# Shaping a minibinder against a Chryseobacterium response regulator

Our target is a response regulator from Chryseobacterium: MSISIAIVEDEKNYNNALKKVIDYQTDMKVIAQFFDGNTALKNLYDLSPDVVMMDIQLQDMLGIDIIEKLRKGLPQTQFIMCTSFENDEMIFNSLKAGAMGYLIKGESMDKILSSIRDVYNGGAPMSFSIARRVLSHFERNTIEIKEFEELTKRETEIVEL

Our starting binder is: GEEERLRRLYLERIARFLSRLASAVFDAIVDYVDDPEKKEELKREAREAAEIERRELEEAADKDPEALVEVGEKYFRRMMELARKALQ

Predicted structure:
Amino acid sequence: MSISIAIVEDEKNYNNALKKVIDYQTDMKVIAQFFDGNTALKNLYDLSPDVVMMDIQLQDMLGIDIIEKLRKGLPQTQFIMCTSFENDEMIFNSLKAGAMGYLIKGESMDKILSSIRDVYNGGAPMSFSIARRVLSHFERNTIEIKEFEELTKRETEIVEL
Amino acid sequence: GEEERLRRLYLERIARFLSRLASAVFDAIVDYVDDPEKKEELKREAREAAEIERRELEEAADKDPEALVEVGEKYFRRMMELARKALQ
Repeated sequence: MSISIAIVEDEKNYNNALKKVIDYQTDMKVIAQFFDGNTALKNLYDLSPDVVMMDIQLQDMLGIDIIEKLRKGLPQTQFIMCTSFENDEMIFNSLKAGAMGYLIKGESMDKILSSIRDVYNGGAPMSFSIARRVLSHFERNTIEIKEFEELTKRETEIVEL
Repeated sequence: GEEERLRRLYLERIARFLSRLASAVFDAIVDYVDDPEKKEELKREAREAAEIERRELEEAADKDPEALVEVGEKYFRRMMELARKALQ
């Protein structure tokens, strides 16, 4: 059985390198490559990949916006965020949006491949540097339910129902 | 009613997210522990915390949905404590 993967990454060389490494594996296959957010947003719903490799910052939009729009319609799709690690707010907003795989763009290809397998199996792989930022954030702040009320659009759905 | 059912699903999703986030942070940090005895001790404590959470979530599932989130928050705090120990 082959894990189906879509890649959303605007840097062409990195996008193609990911495809080459993933397609070499016998247990996974890239079924689509997107080089901007708009085309990913239009096409991911119908493709229903098992895993999406998602850049946080695309030239035309944030990867968070894609996840928020598509998550309700793609309940089986898992998102792995890849980031240049530019600010904590982007990281936390991606986590709140439901991305559970979270890597920096410096990770080895072996780590990327293991993370795809992990998230497909219900895991939540995370780069060390990102995990330290999450830990430091909650050292300074108390966890409150309000911080996580934006994980879903359910308040909006309850009102609209 | 319908509002109570949707609120329960929402709170269950929050609790699951907290559990997954807590485990992900701990797992990412504990891999950097050099001392194999310290690493295994922390992993044992993390497995115990996860078992407690699993049992408490099962007990809370038939009760008040806010209890689910409280269980998830308790687990999150414990796992962050273990992650901090891993860094010391």

Nothing here has been measured; every structure and every effect on binding is a model's prediction.

## The contact faces of helices 1 and 3

We begin in binder helix 1, with tyrosine 10 to arginine and isoleucine 14 to glutamine. Tyr10 rests against target Thr152, while Ile14 grazes target Ile145 and Phe148. What this pair produces is tighter predicted binding, so it becomes the template, the design we build on. Arg10 lightly touches target Thr156, and Gln14 settles against Phe148. Polar side chains may suit this partly polar patch, but we cannot credit either mutation alone.

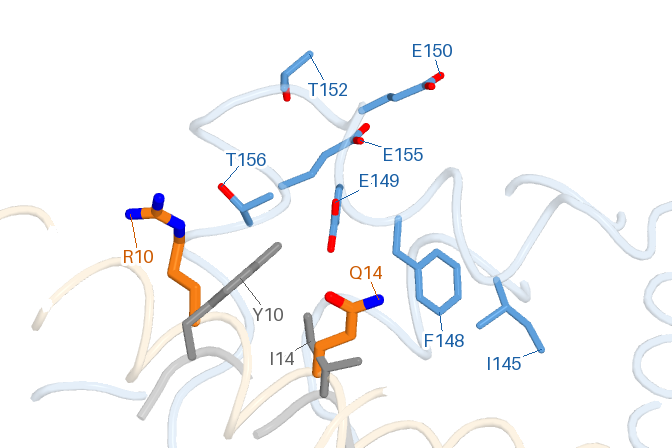
Tyrosine 10 to arginine and isoleucine 14 to glutamine, with old side chains gray, new ones orange, and target residues, including Phe148, Thr152 and Thr156, blue. The close-ups each come from a single predicted structure, whose polar contacts are dashed; the description keeps to bonds found in a majority of the models.

Over in binder helix 3, we try methionine 80 to arginine and lysine 85 to arginine. Met80 lies against target Leu135 and Phe138; Lys85 has no lasting contact. Introduced into this binder, the pair is a predicted setback, and the template stands. Arg80 keeps Leu135 and hydrogen bonds to the Phe138 backbone, while Arg85 stays free. Binder Leu21 gains target Phe138, but binder Val25 loses target Ala131. A charge beside hydrophobic residues may cost more than the bond repays.

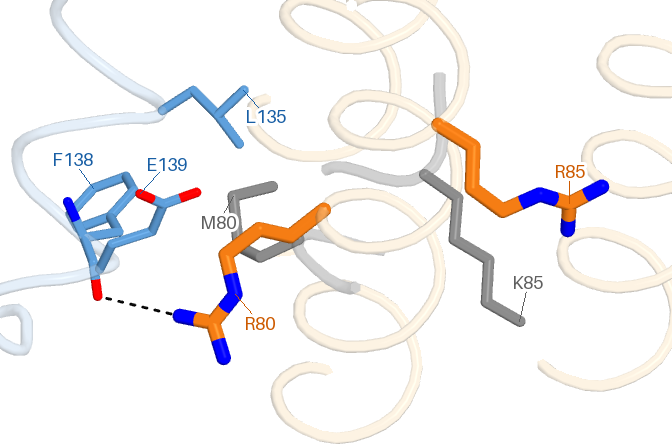
Methionine 80 to arginine and lysine 85 to arginine, with target Leu135, Phe138 and Glu139.

Next comes valine 25 to isoleucine, in helix 1, where the valine nestles among target Met126, Ala131 and Val134. Our comment on this prediction: it seems not to matter for binding, so valine stays. Isoleucine holds Met126 and Val134 but loses Ala131, suggesting that an extra carbon fits without adding anything.

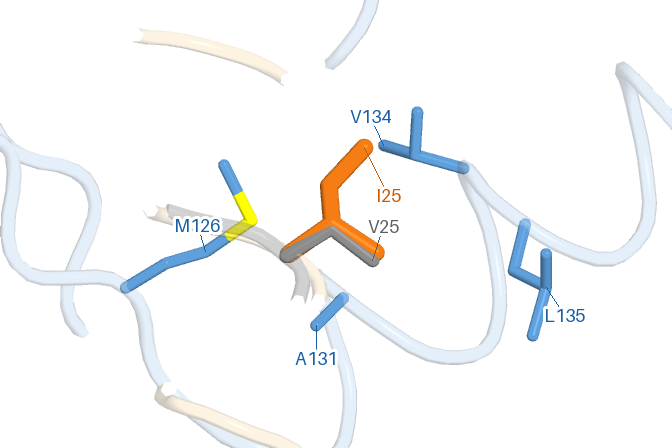
Valine 25 to isoleucine, with target Met126, Ala131 and Val134.

This round pairs isoleucine 29 to leucine with phenylalanine 76 to tyrosine. Ile29, in helix 1, touches target Phe128 and Ala131; Phe76, in helix 3, touches target Phe138 and Ile145. This form of the binder is predicted to grip less tightly, and we drop it. Leu29 adds target Arg132, Tyr76 trades Ile145 for Ile143, and binder Arg13 hydrogen bonds to the backbone of target Glu155. These contacts do not readily explain the loss.

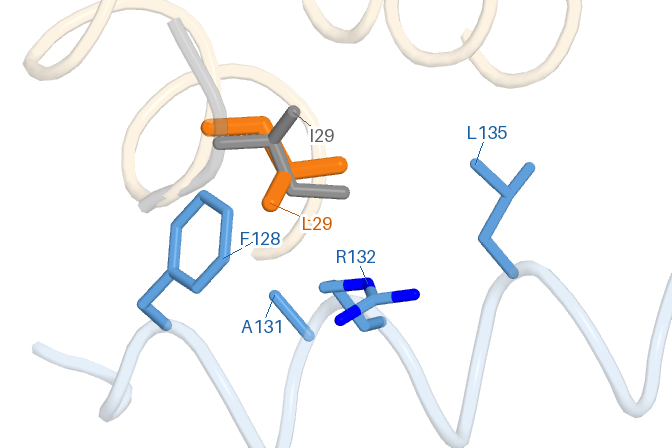
Isoleucine 29 to leucine, with target Phe128, Ala131 and Arg132.

Now take arginine 13 to phenylalanine with valine 25 to tyrosine, both in helix 1. Arg13 brushes target Thr156 and Val159, and Val25 sits among target Met126, Ala131 and Val134. What they produce is far weaker predicted binding, so neither is kept. The model cannot place the binder reliably, leaving no contacts to read. Tyrosine may be too large for the valine's niche, though Phe13 could contribute.

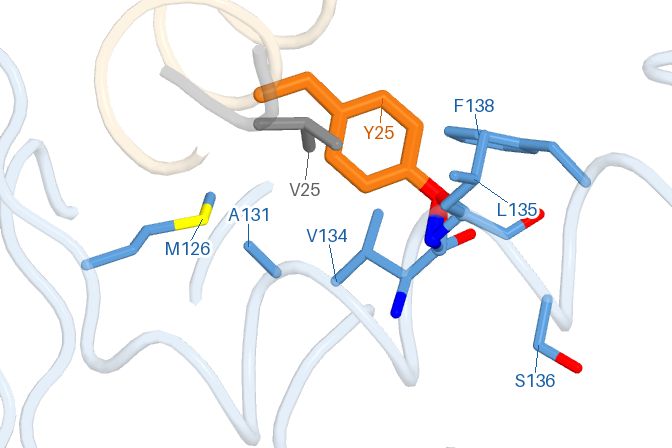
Valine 25 to tyrosine, with target Met126, Ala131, Val134 and Leu135.

## The rim and the supporting helix

At the start of helix 1, we change glutamate 2 to leucine. The glutamate has no steady partner on the target. In this binder, the mutation is computed to be neutral, and we leave it out. Leucine finds no partner either, which probably explains the result.

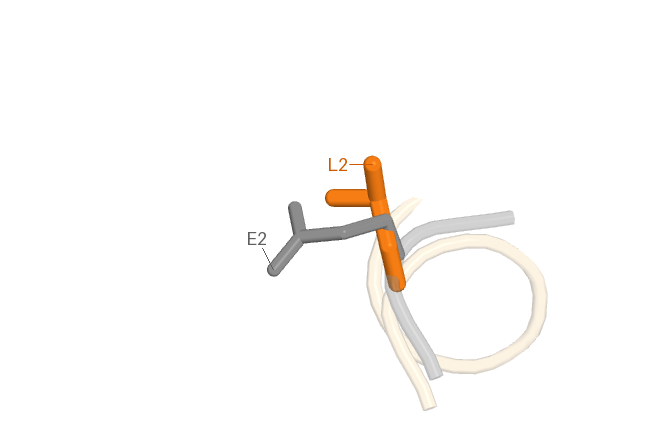
Glutamate 2 to leucine, with no target residue near enough to draw.

Then come tyrosine 32 to glutamate, in helix 1, and arginine 84 to lysine, in helix 3. Tyr32 leans on target Phe128, while Arg84 skims target Leu135 and Glu139. Our note on the prediction: the pair seems to make no difference, so the template holds. Both replacements keep those contacts, and lysine preserves the positive charge, so perhaps little changes for the target.

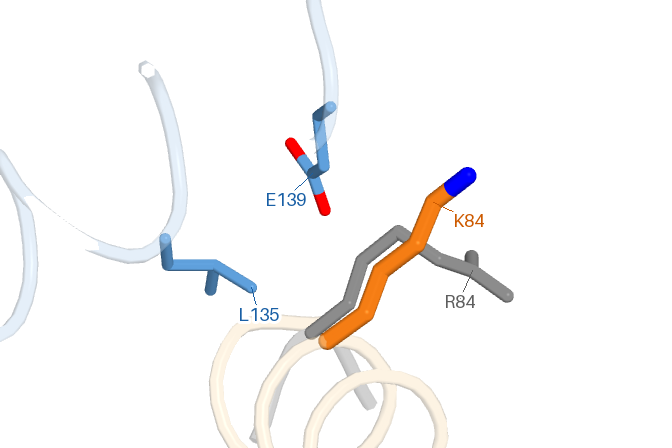
Arginine 84 to lysine, with target Leu135 and Glu139.

What about tyrosine 32 to glutamate alone, replacing that ring against target Phe128? This form is expected to grip about as tightly, and tyrosine stays. Glu32 still meets Phe128; binder Arg10 settles onto target Thr156, while binder Phe17 loses target Leu95. Apparently position 32 does not need an aromatic ring.

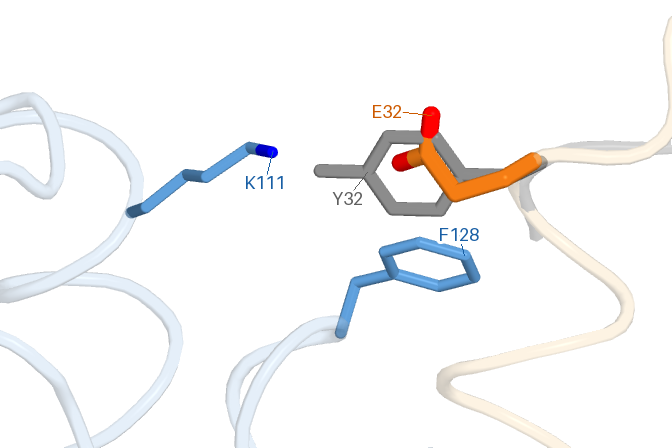
Tyrosine 32 to glutamate, with target Lys111 and Phe128.

In binder helix 2, isoleucine 52 to leucine alters a residue with no persistent target contact. What it produces is essentially unaltered predicted binding, and we keep the template. Leu52 also stays off the target, although binder Ala24 gains target Met126. So similar a side chain probably disturbs little.

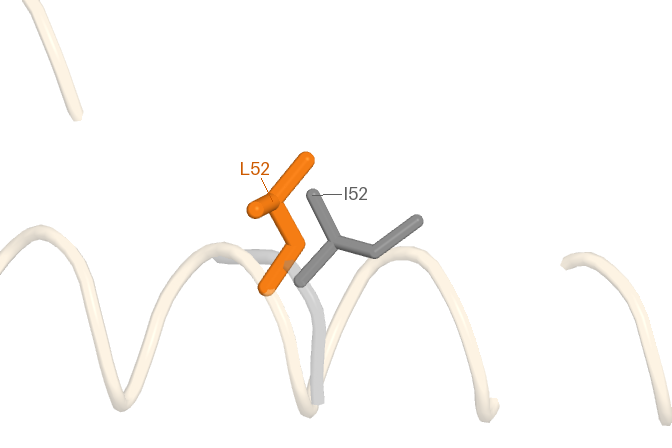
Isoleucine 52 to leucine, with no target residue close enough to show.

## Along helix 1 and the hydrophobic centre

We now combine valine 25 to tyrosine with methionine 80 to alanine. Val25 contacts target Met126, Ala131 and Val134, and Met80 covers target Leu135 and Phe138. Introduced together, they are a large predicted setback, and we discard them. No trustworthy bound arrangement emerges. Both designs carrying Tyr25 end this way, which points toward crowding there, but neither isolates it, and shortening Met80 may also remove useful packing.

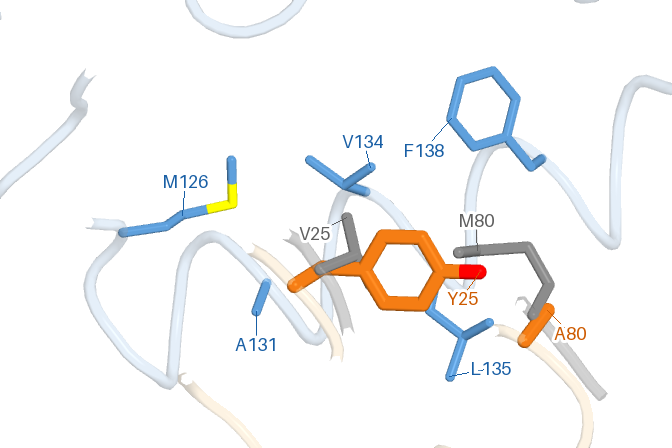
Valine 25 to tyrosine and methionine 80 to alanine, with target Met126, Val134, Leu135 and Phe138.

Next is arginine 13 to valine, where the arginine only grazes target Thr156 and Val159. The comment here: in the model, it seems not to matter, so arginine remains. Val13 lies against target Thr152 and Glu155, binder Leu9 gains target Thr156, and binder Phe17 loses target Leu95. The gains and losses may simply cancel.

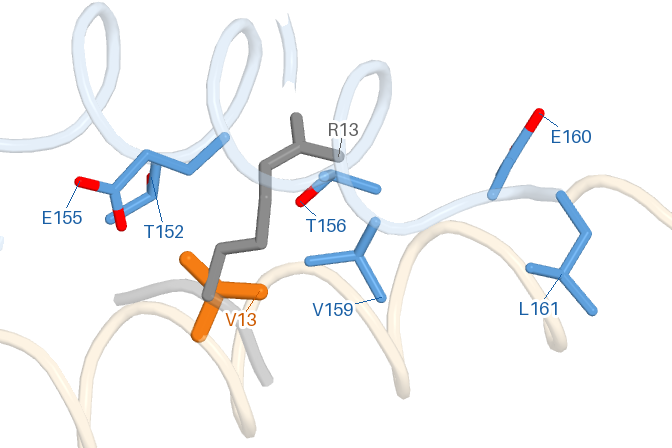
Arginine 13 to valine, with target Thr152, Glu155, Thr156 and Val159.

Consider leucine 21 to alanine, midway along helix 1, where the leucine presses on target Leu95. The alanine form is predicted to hold the target less tightly, so we retain leucine. Ala21 has no steady contact, though binder Ala24 picks up target Met126. The likely reason is that alanine is too short to reach this hydrophobic surface.

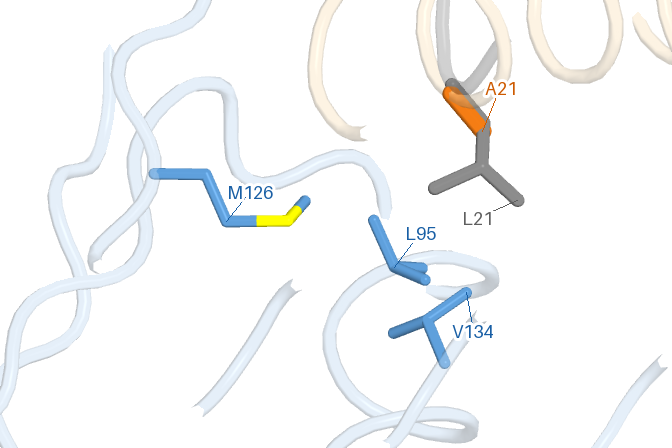
Leucine 21 to alanine, with target Leu95, Met126 and Val134.

This round brings arginine 13 to tyrosine and alanine 24 to tryptophan. Arg13 skims target Thr156 and Val159; Ala24 sits against Ala124 in a target loop. What the pair produces is much weaker computed binding, and the template is unchanged. Yet Tyr13 touches target Glu155 and Val159 and hydrogen bonds to the Lys96 backbone, while Trp24 spreads over target Leu95, Met100, Ala124 and Met126. More contact need not mean a better fit: tryptophan may wedge the surfaces apart, although we cannot separate its effect from the tyrosine's.

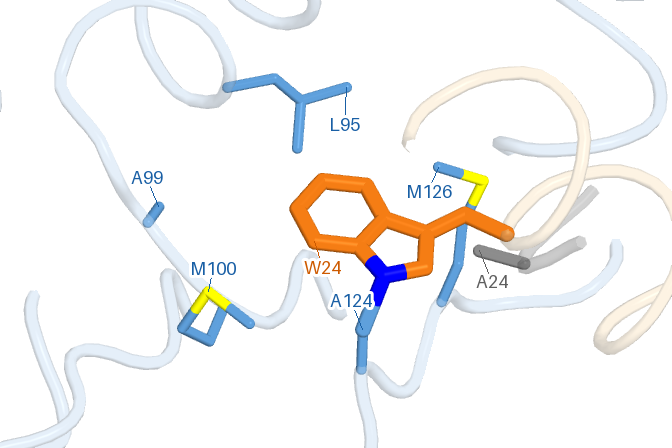
Alanine 24 to tryptophan, with target Leu95, Met100, Ala124 and Met126.

At the same position, alanine 24 to glycine removes the methyl group resting on target Ala124. Introduced into this binder, it is a predicted improvement and gives us a new template. Gly24 only brushes target Ala124 and Met126, and binder Phe17 loses target Leu95. But binder Arg20 now hydrogen bonds to target Gln78 and the backbones of Val119 and Gly122. Glycine usually costs helix stability; here it plausibly allows a closer approach, bringing Arg20 within reach of those partners.

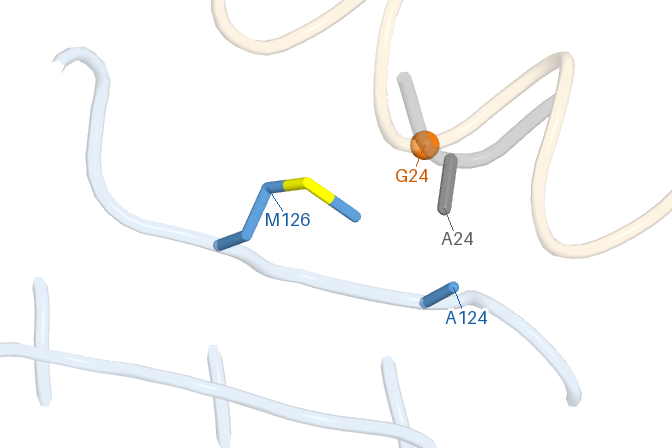
Alanine 24 to glycine, with target Ala124 and Met126.

On this template we revisit glutamate 2 to leucine, with the glutamate now near the like charge of target Glu160. Our comment on the prediction: it seems to leave binding as it was, and glutamate stays. Leu2 makes no lasting contact, and any repulsion it relieves is probably weak at this helix end.

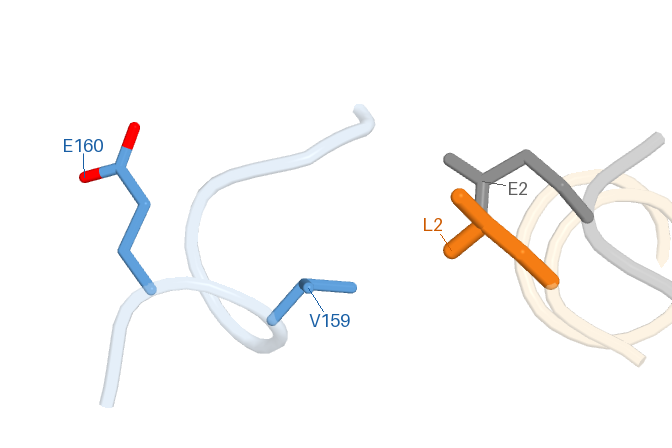
Glutamate 2 to leucine, with target Val159 and Glu160.

## The whole interface

The best design carries tyrosine 10 to arginine, isoleucine 14 to glutamine and alanine 24 to glycine. It is predicted to bind far better than the start, with a confidently modelled interface.

Its sequence is: GEEERLRRLRLERQARFLSRLASGVFDAIVDYVDDPEKKEELKREAREAAEIERRELEEAADKDPEALVEVGEKYFRRMMELARKALQ

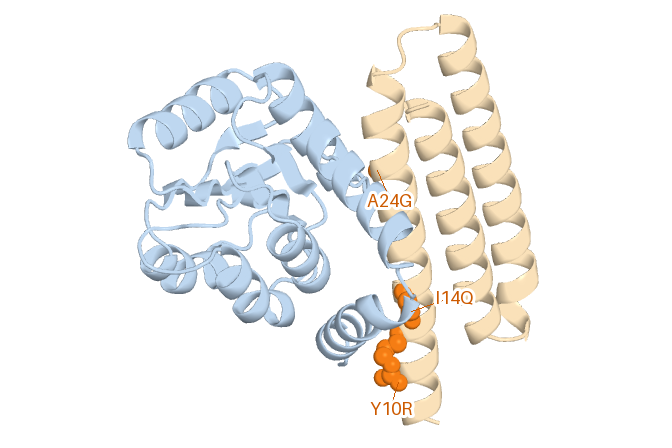
The final complex, with the target pale blue, the binder pale orange, and side chains that differ from the start as orange spheres.

So what does this target want? The predictions favor a hydrophobic centre: binder Leu21 reaching target Leu95, valine or isoleucine at 25 against target Met126 and Val134, and Ile29 beside target Phe128. From helix 3, Phe76 and Met80 cover target Phe138. The predictions also favor glycine at binder position 24, with Arg20 bonding to the target's backbone, and the polar pair Arg10 and Gln14 near target Thr152.

Binder positions 2, 13, 32 and 52 tolerate the single mutations tried. The predictions argue against shortening Leu21 and, less certainly because the mutations come in pairs, against large rings at 13, 24 or 25, a charge at 80, and Leu29 combined with Tyr76.